The target is a cupin type-1 domain-containing protein from Alphaproteobacteria, possibly a single domain of it, and the binder is a nanobody (VHH).

Target sequence: MDQPEPHHLPPSTPFPNSPLPLLVYHDALPSDPAAVESLFARHGWTAAWVNGVYPFHHWHSSAHEVLGCTRGQARLRLGGPEGLLLDAIPGTVLVIPAGVAHCNEGSSPDFQVVGATDGGRDYDIVRGAPTARQRENLATLPLPKSDPVHGPGGPLPRLWRT

Starting nanobody: QVQLVESVGGLVQPGDSLRLSCAASGPFIHGLPYAWFRQVPGKEREFVSHIQQGFPAEYADSVEGRFTISRDSAKRTVYLQMNTLAPEDTAAYYCAAMRNRFGDIYKSENYDSWGQGTLVTVSS

The two are predicted to dock like this:
């Protein structure tokens, strides 16, 4: 079973980030977006979409998110402007805890991800510091029962222990 | 492909309200930008309103303050609440979706999917 790279991203004002690690898988996907959607959905990560990543720092208070790169490439900044710089290429999977900022700092024209959320939750897009409601969202959001790549027996439930 | 189905429009009096809905189905529809356009016969389609998750709604000047666009992600539905309707609001109203969420929202040619249109008539 492939293990993800965990990255702990401490708060970086104004971004809350998360005590839960960002998880990164390499070469972990089929190439077809429909097959990626099916993989994530089998593991409870649904409400799938296909697009790029926004070129501004943003985070979500109400959902944990998975991104799977299926085409092209992008430099992604995780955890705020001074955070982790990561190259996303086909097969790269990012499991992004609620609160963790992410930004596209440059991408090929054909850069494409399949995105989904744990439990298919709808999400906000936050660009600044959390409001009181957004802090409550972060504090009460359930932990996923399943890893989007490997399912309930996968690394995520173990790595996202509090 | 994305399919869009508008609710039935109607005939109303000046000052009345009407709400249109647009149900979306198909692959990868979450997070798509949606818009309403309208068209008077013999004229170009006119931008009315736009909604995209995480961004302020946009409105044409002619409807701002009277119309409200919203969405319900669970129902995969976009709404247009039209208040204080006037005869100049008479048109066919179209729901549209844009696969490239970075496209110019005001240009009808950037929308890949369109509903069949629904007629709203405000008596004069």
């Amino acid at each position: 079973m492939d293990q993800p790279e965990p990255h702990h991203l401490p708060p970086s004002t104004p971004f809350p980030n998360s005590p839960l690690p960002l998880l990164v898988y390499h070469d972990a996907l089929p190439s077809d977006p429909a097959a990626v959607e099916s993989l994530f959905a089998r593991h409870g990560w649904t409400a799938a979409w296909v697009n790029g990543v926004y070129p501004f720092h943003h985070w979500h208070s109400s959902a944990h998110e998975v991104l799977g790169c299926t085409r092209g490439q992008a430099r992604l900044r995780l955890g705020g402007p001074e955070g982790l710089l990561l190259d996303a290429i086909p097969g790269t999977v990012l499991v992004i805890p609620a609160g963790v900022a992410h930004c596209n700092e440059g991408s090929s024209p054909d850069f494409q991800v399949v995105g989904a959320t744990d439990g298919g939750r709808d999400y906000d897009i936050v660009r600044g510091a959390p409001t009181a409601r957004q802090r409550e969202n972060l504090a009460t959001l359930p932990l996923p029962k399943s890893d989007p790549v490997h399912g309930p027996g996968g690394p995520l439930p173990r790595l996202w222990r509090t | 492909q994305v399919q869009l189905v508008e609710s039935v429009g109607g005939l109303v009096q000046p000052g009345d309200s009407l709400r249109l809905s647009c149900a979306a189905s198909g692959p990868f529809i979450h997070g798509l930008p949606y818009a309403w356009f309208r068209q008077v016969p013999g004229k170009e389609r006119e931008f009315v309103s736009h909604i995209q998750q995480g961004f302020p709604a946009e409105y044409a000047d002619s409807v701002e303050g009277r119309f409200t666009i919203s969405r319900d992600s669970a129902k995969r539905t976009v709404y247009l609440q039209m208040n204080t309707l006037a005869p100049e609001d008479t048109a066919a109203y179209y729901c549209a979706a844009m696969r490239n969420r970075f496209g110019d929202i005001y240009k009808s040619e950037n929308y890949d999917s369109w509903g069949q249109g629904t007629l709203v008539t405000v008596s004069s």

The site on the target takes in helical residues P33, A34 and E37, a strand with its flanking loops from A47 to F56, strand residue V114, and the loop from D122 to I125. Numbering runs sequentially along each chain and follows no antibody scheme. All structures and outcomes here are computed predictions, untested by experiment. Each variant is built on and compared with the current lead, initially the starting nanobody.

## Variant 1: F28Y and Q53N

The binder's F28, in CDR1, rests against target P33, E37, A48, W49 and V50. Its Q53, in CDR2, lies on target Y123 and hydrogen-bonds to that residue's backbone. Predicted binding after F28Y and Q53N is far worse than that of the current lead. No reliable bound structure emerges. The added hydroxyl may fit poorly, or the shorter amide may not reach Y123, but the effects cannot be separated.

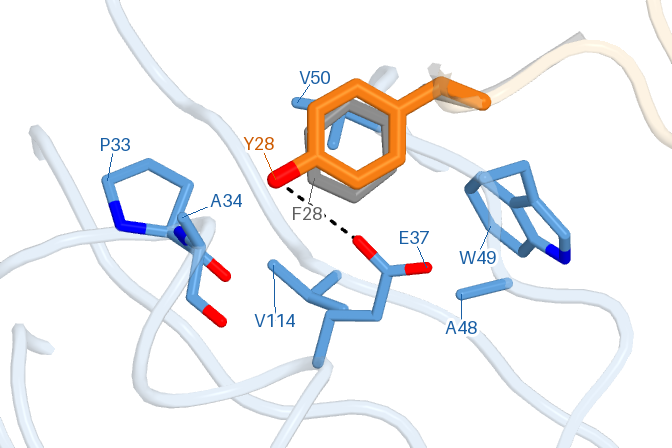
F28Y beside target P33, E37, A48, W49 and V50, with the old side chain gray, the new one orange and target residues blue. The close-ups each come from a single predicted structure, whose polar contacts are dashed; the text follows the consensus of the predictions, so the two can differ.

## Variant 2: R101V

The binder's R101, in CDR3, lies along target W49, N51 and Y54 and hydrogen-bonds to the backbone of G52. In the R101V variant, predicted recognition of the target is poorer than in the current lead. The binder's placement becomes uncertain. Valine probably lacks the reach to span this surface, and its side chain cannot donate a hydrogen bond.

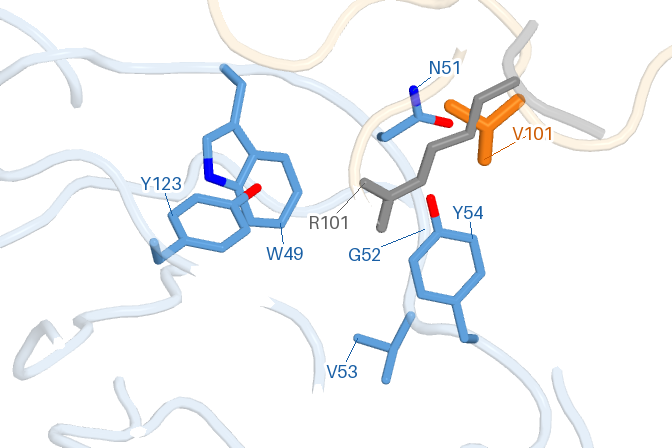
R101V with target W49, N51, G52, Y54 and Y123.

## Variant 3: F28N and I29V

Both replacements fall in CDR1, where F28 covers the target patch around W49 and I29 only grazes target A48. With F28N and I29V, the binder is expected to grip the target far worse. The complex is too uncertain to show new contacts. Trading a well-packed ring for a small polar amide is a plausible cause, though I29V may contribute.

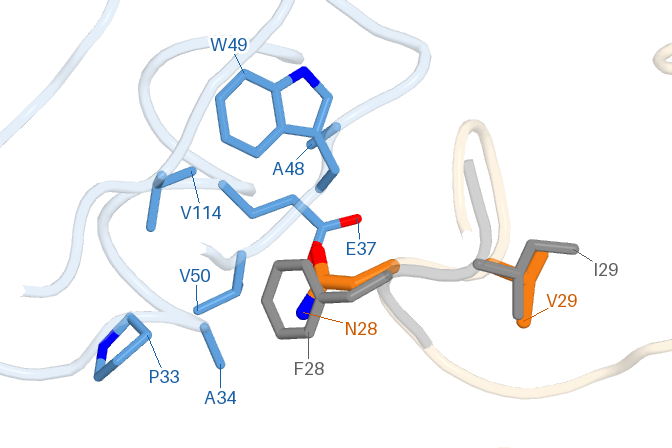
F28N and I29V with target P33, E37, A48, W49 and V50.

## Variant 4: P33V and S108E

Neither the binder's own P33, in CDR1, nor its S108, in CDR3, touches the target consistently. Modelled binding after P33V and S108E is better than that of the current lead, and both are carried forward. The new residues make no lasting target contact either, so contacts do not explain the gain. An effect on loop shape or overall charge is possible.

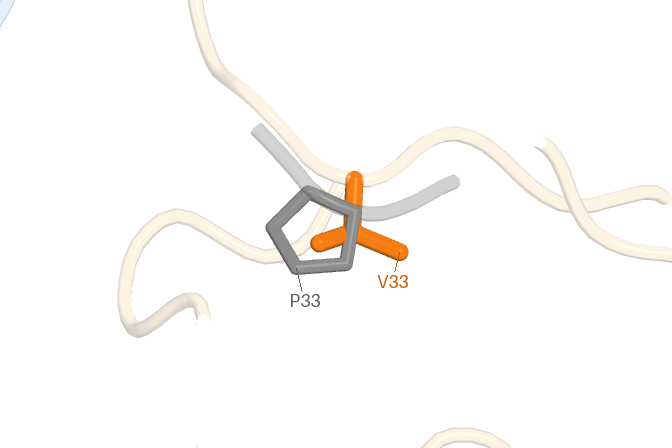
The binder's P33V, with no target residue near enough to draw.

## Variant 5: F55K

The binder's F55, in CDR2, sits against the target aromatics Y54 and F56. In the F55K variant, computed recognition is far poorer than in the current lead. No dependable binding arrangement is found. A charged amine is costly to strip of water, which likely makes lysine a poor match for this largely nonpolar patch.

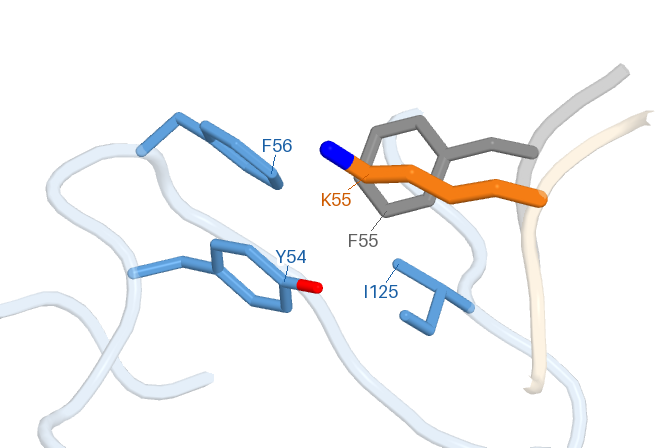
F55K with target Y54, F56 and I125.

## Variant 6: F28Y and F102L

The binder's F28 contacts the target helix and A48 to V50, while F102, in CDR3, covers target G52, V53, Y54 and P55. With F28Y and F102L, the predicted grip is far worse. The binder cannot be placed with confidence. F28Y also features in variant 1, which casts suspicion on it, but neither pair isolates its effect.

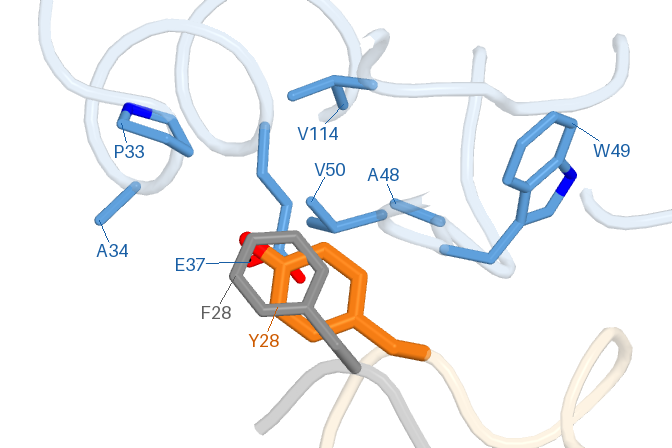
F28Y against target P33, E37, A48, W49 and V50.

## Variant 7: Q53L

In the current lead, the binder's Q53 rests on target Y123 and hydrogen-bonds to D122 and the Y123 backbone. Binding after Q53L is predicted to be better, and this variant becomes the current lead. Leucine gives up those hydrogen bonds and lies against both residues, while the binder's R101 gains a hydrogen bond to target Y123. Polar contacts must compete with water, so nonpolar packing may be worth more here, and the new R101 bond may also help.

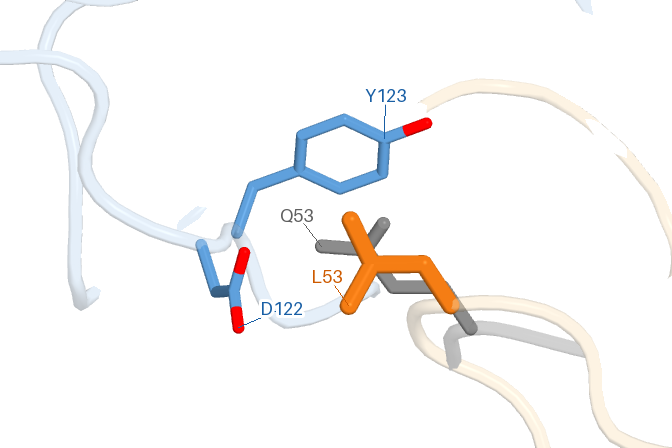
Q53L with target D122 and Y123.

## Variant 8: I29L and G54R

The binder's I29 brushes target A48, and its G54, in CDR2, lightly touches target Y123, D124 and I125. In the variant with I29L and G54R, modelled recognition is far poorer than in the current lead. There is no trustworthy bound structure to inspect. Despite the nearby target aspartates, arginine may lack room or distort a turn that needs glycine. A cost from I29L is also possible.

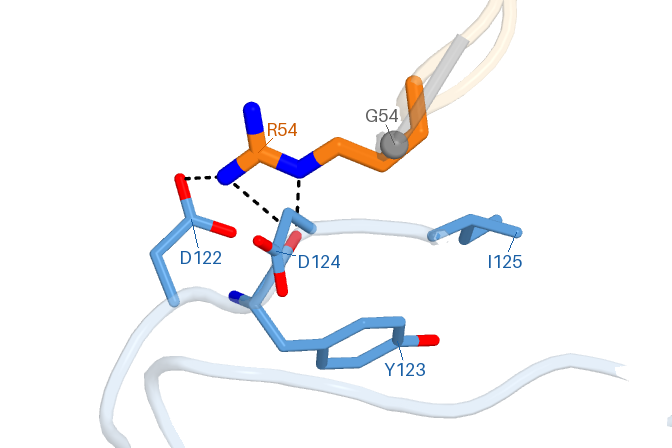
G54R beside target D122, Y123, D124 and I125.

## Variant 9: F55L

The binder's F55 now contacts target Y54, F56 and I125. With F55L, the binder is computed to grip the target better, and the replacement is kept. Leucine stays against Y54 and I125 but no longer packs against F56. Together with the lysine result, this suggests that the position needs a nonpolar side chain but not a ring, and that the smaller leucine fits more easily.

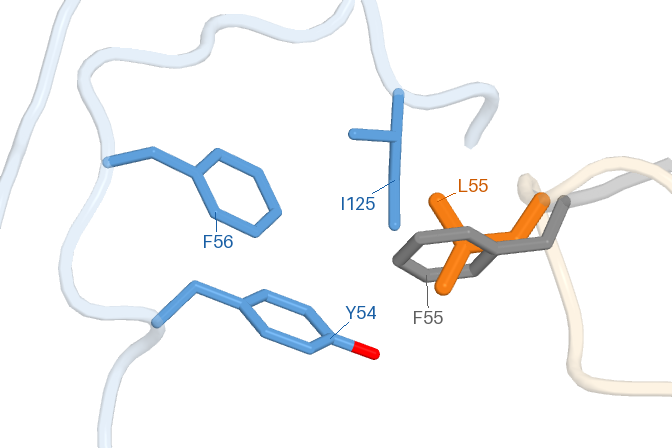
F55L with target Y54, F56 and I125.

## Variant 10: G54L and R99K

The binder's G54 skims target Y123 to I125, and its R99, in CDR3, hydrogen-bonds through its backbone to target N51. Predicted binding after G54L and R99K is far worse than that of the current lead. The binding mode is left unresolved. Lysine could in principle keep a backbone bond, so bulk at position 54 is the likelier problem, in line with variant 8, though neither replacement is tested alone.

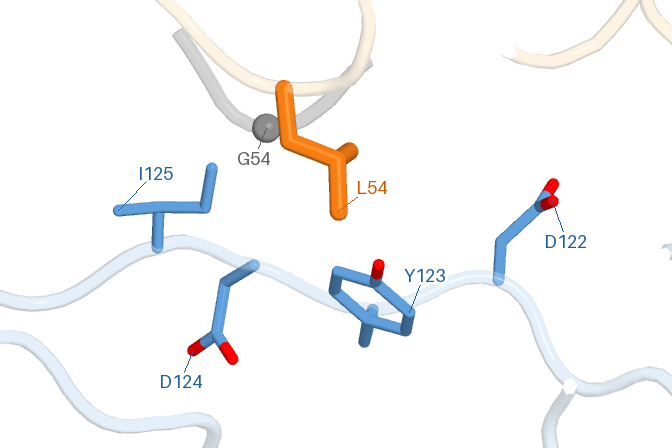
G54L beside target D122, Y123, D124 and I125.

## Variant 11: F28Y

Here tyrosine is the sole replacement, at the binder position where phenylalanine meets target P33, E37, A48, W49 and V50. In the F28Y variant, recognition is expected to be poorer than in the current lead. Tyrosine gains a hydrogen bond to target E37 and keeps the other contacts except P33. Accommodating the hydroxyl may shift the ring, at a cost that the new bond does not repay.

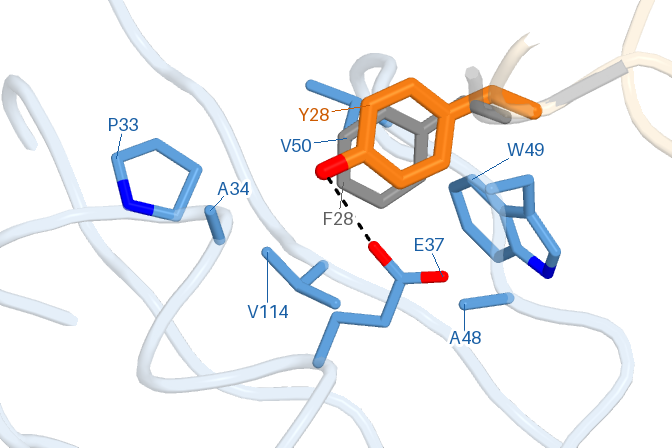
F28Y among target P33, E37, A48, W49 and V50.

## Variant 12: N100D and F102L

In CDR3, N100 makes only glancing contact with target N51, and F102 lies on target G52 and Y54. With N100D and F102L, the modelled grip is worse. D100 remains marginal, while L102 touches target Y54 and P55 but not G52. Leucine may cover this loop less well than a flat ring, or the new negative charge may be unfavorable.

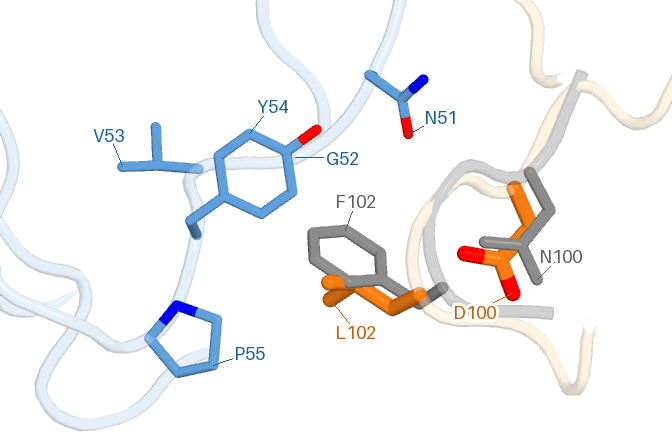
N100D and F102L with target N51, G52, V53, Y54 and P55.

## Variant 13: N100F

The binder's N100, which scarcely reaches target N51, is now replaced alone. Computed binding after N100F is far worse than that of the current lead. The new ring settles against N51, but the binder's R101 loses its packing against target W49. The extra bulk probably disturbs this neighbor, trading an established contact for a less useful one.

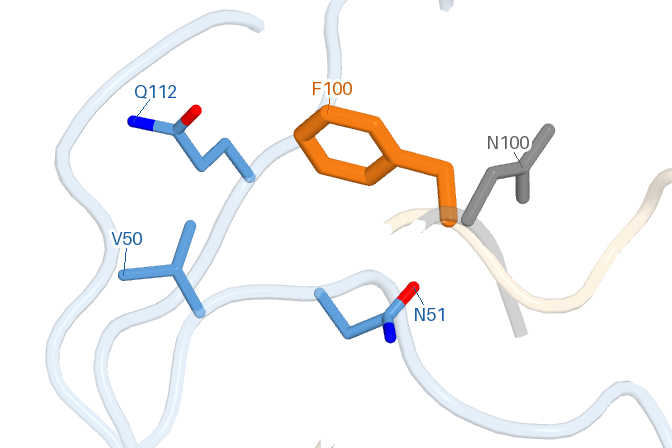
N100F with target V50, N51 and Q112.

## Variant 14: G103L and I105P

The binder's G103 and I105 lie in CDR3 without persistent target contacts. In the variant with G103L and I105P, predicted recognition is improved over the current lead, and both are carried forward. Neither new residue engages the target steadily, so contacts offer no explanation. Removing a glycine and adding a proline both restrict a backbone, and either might help hold CDR3 in its binding shape.

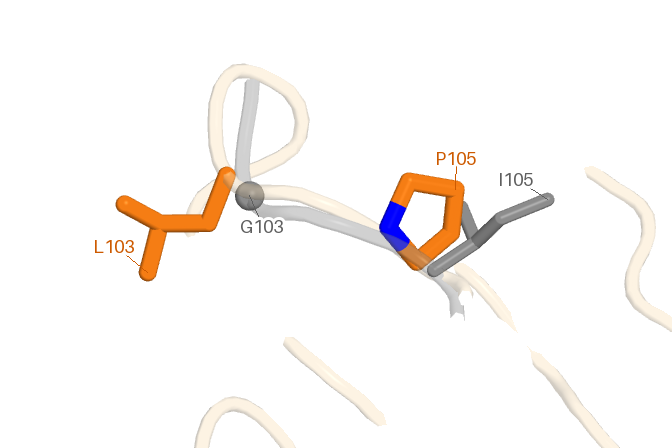
G103L and I105P, with no target residue near enough to draw.

## Variant 15: L53Q and R101F

The binder's L53 rests on target D122 and Y123. Its R101 lies along target W49, N51 and Y54, hydrogen-bonds to Y123 and the G52 backbone, and bonds through its own backbone to N51. With L53Q and R101F, the binder is predicted to grip the target worse. Q53 regains its bond to the Y123 backbone, but F101 keeps only the packing on N51 and Y54. Both may contribute, since one reverses an earlier gain and the other removes arginine's polar contacts.

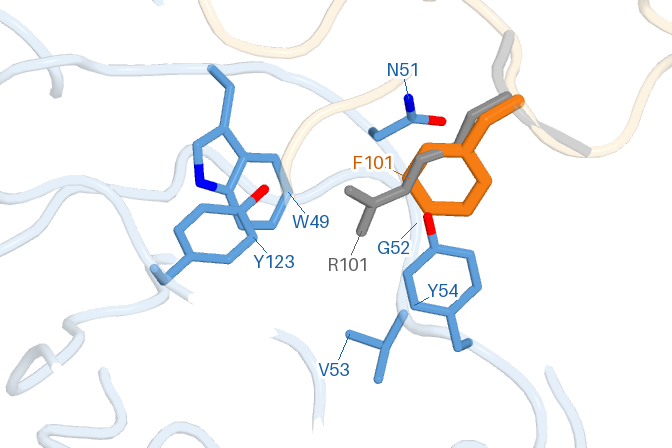
R101F with target W49, N51, G52, Y54 and Y123.

## Variant 16: R101P and L103G

The binder's R101 links the target's W49 to Y54 stretch with Y123, whereas L103 has no regular target contact. Modelled binding after R101P and L103G is far worse than that of the current lead. P101 touches only target N51. The binder's F28 gains contact with target V114, but its L55 loses Y54, R99 loses the backbone bond to N51, and F102 loses G52. Such widespread changes suggest a reshaped CDR3 and a shifted binder, to which both the proline and the restored glycine could contribute.

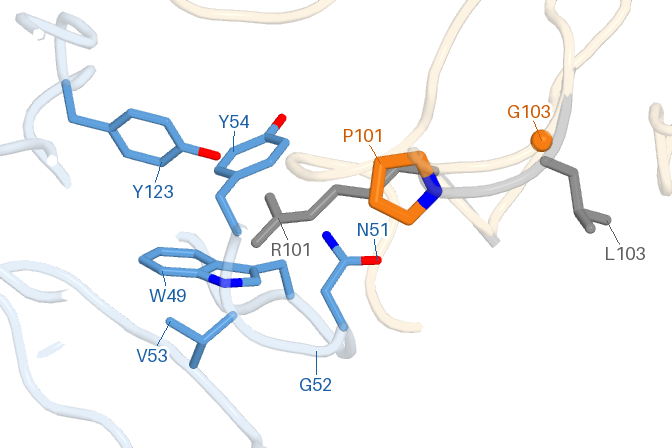
R101P and L103G with target W49, N51, G52, Y54 and Y123.

## The resulting design

The best design overall is variant 14, which carries P33V, Q53L, F55L, G103L, I105P and S108E and is predicted to bind far better than the starting nanobody.

Final sequence: QVQLVESVGGLVQPGDSLRLSCAASGPFIHGLVYAWFRQVPGKEREFVSHIQLGLPAEYADSVEGRFTISRDSAKRTVYLQMNTLAPEDTAAYYCAAMRNRFLDPYKEENYDSWGQGTLVTVSS

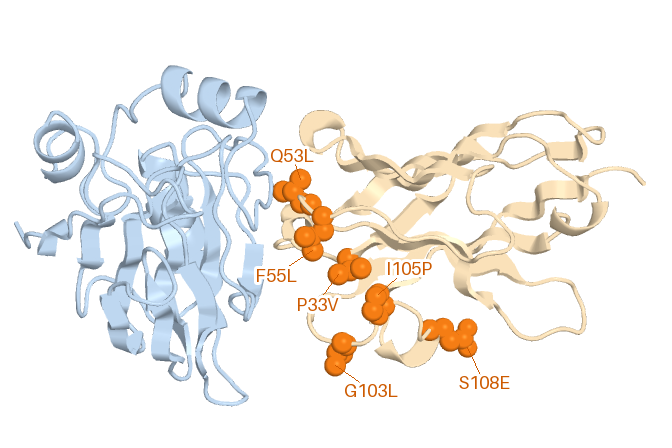
The whole final complex, with the target pale blue, the binder pale orange and side chains that differ from the start as orange spheres.

## What this target wants from a binder

The predictions favor an interface shared across all three CDRs. In CDR1, they prefer phenylalanine to tyrosine at 28, set between the target helix and A48 to V50, with H30 resting on target A47. In CDR2, they favor leucine at 53, against target D122 and Y123, and at 55, against target Y54 and I125. Glycine is the safest choice at 54, whose backbone hydrogen-bonds to that of target I125 in the final model. The binder's Q52 and framework S73 hydrogen-bond to target Y54 and D122 respectively, though neither is varied.

In CDR3, the predictions favor arginine at 101, which combines long-reaching packing with hydrogen bonds to target G52 and Y123. Around it, the best design keeps the R99 backbone bond to target N51, a small neutral asparagine at 100, and phenylalanine at 102 over target G52 to P55. Away from the contacts, P33V with S108E and G103L with I105P are favored as pairs.

The predictions argue against lysine at 55, tyrosine at 28, phenylalanine at 100 and valine at 101. Large side chains at 54, asparagine at 28, phenylalanine or proline at 101 and leucine at 102 also look unfavorable, although they appear only alongside other replacements. At binder positions 28 and 53, the predictions favor a well-fitting nonpolar side chain over one that adds a hydrogen bond.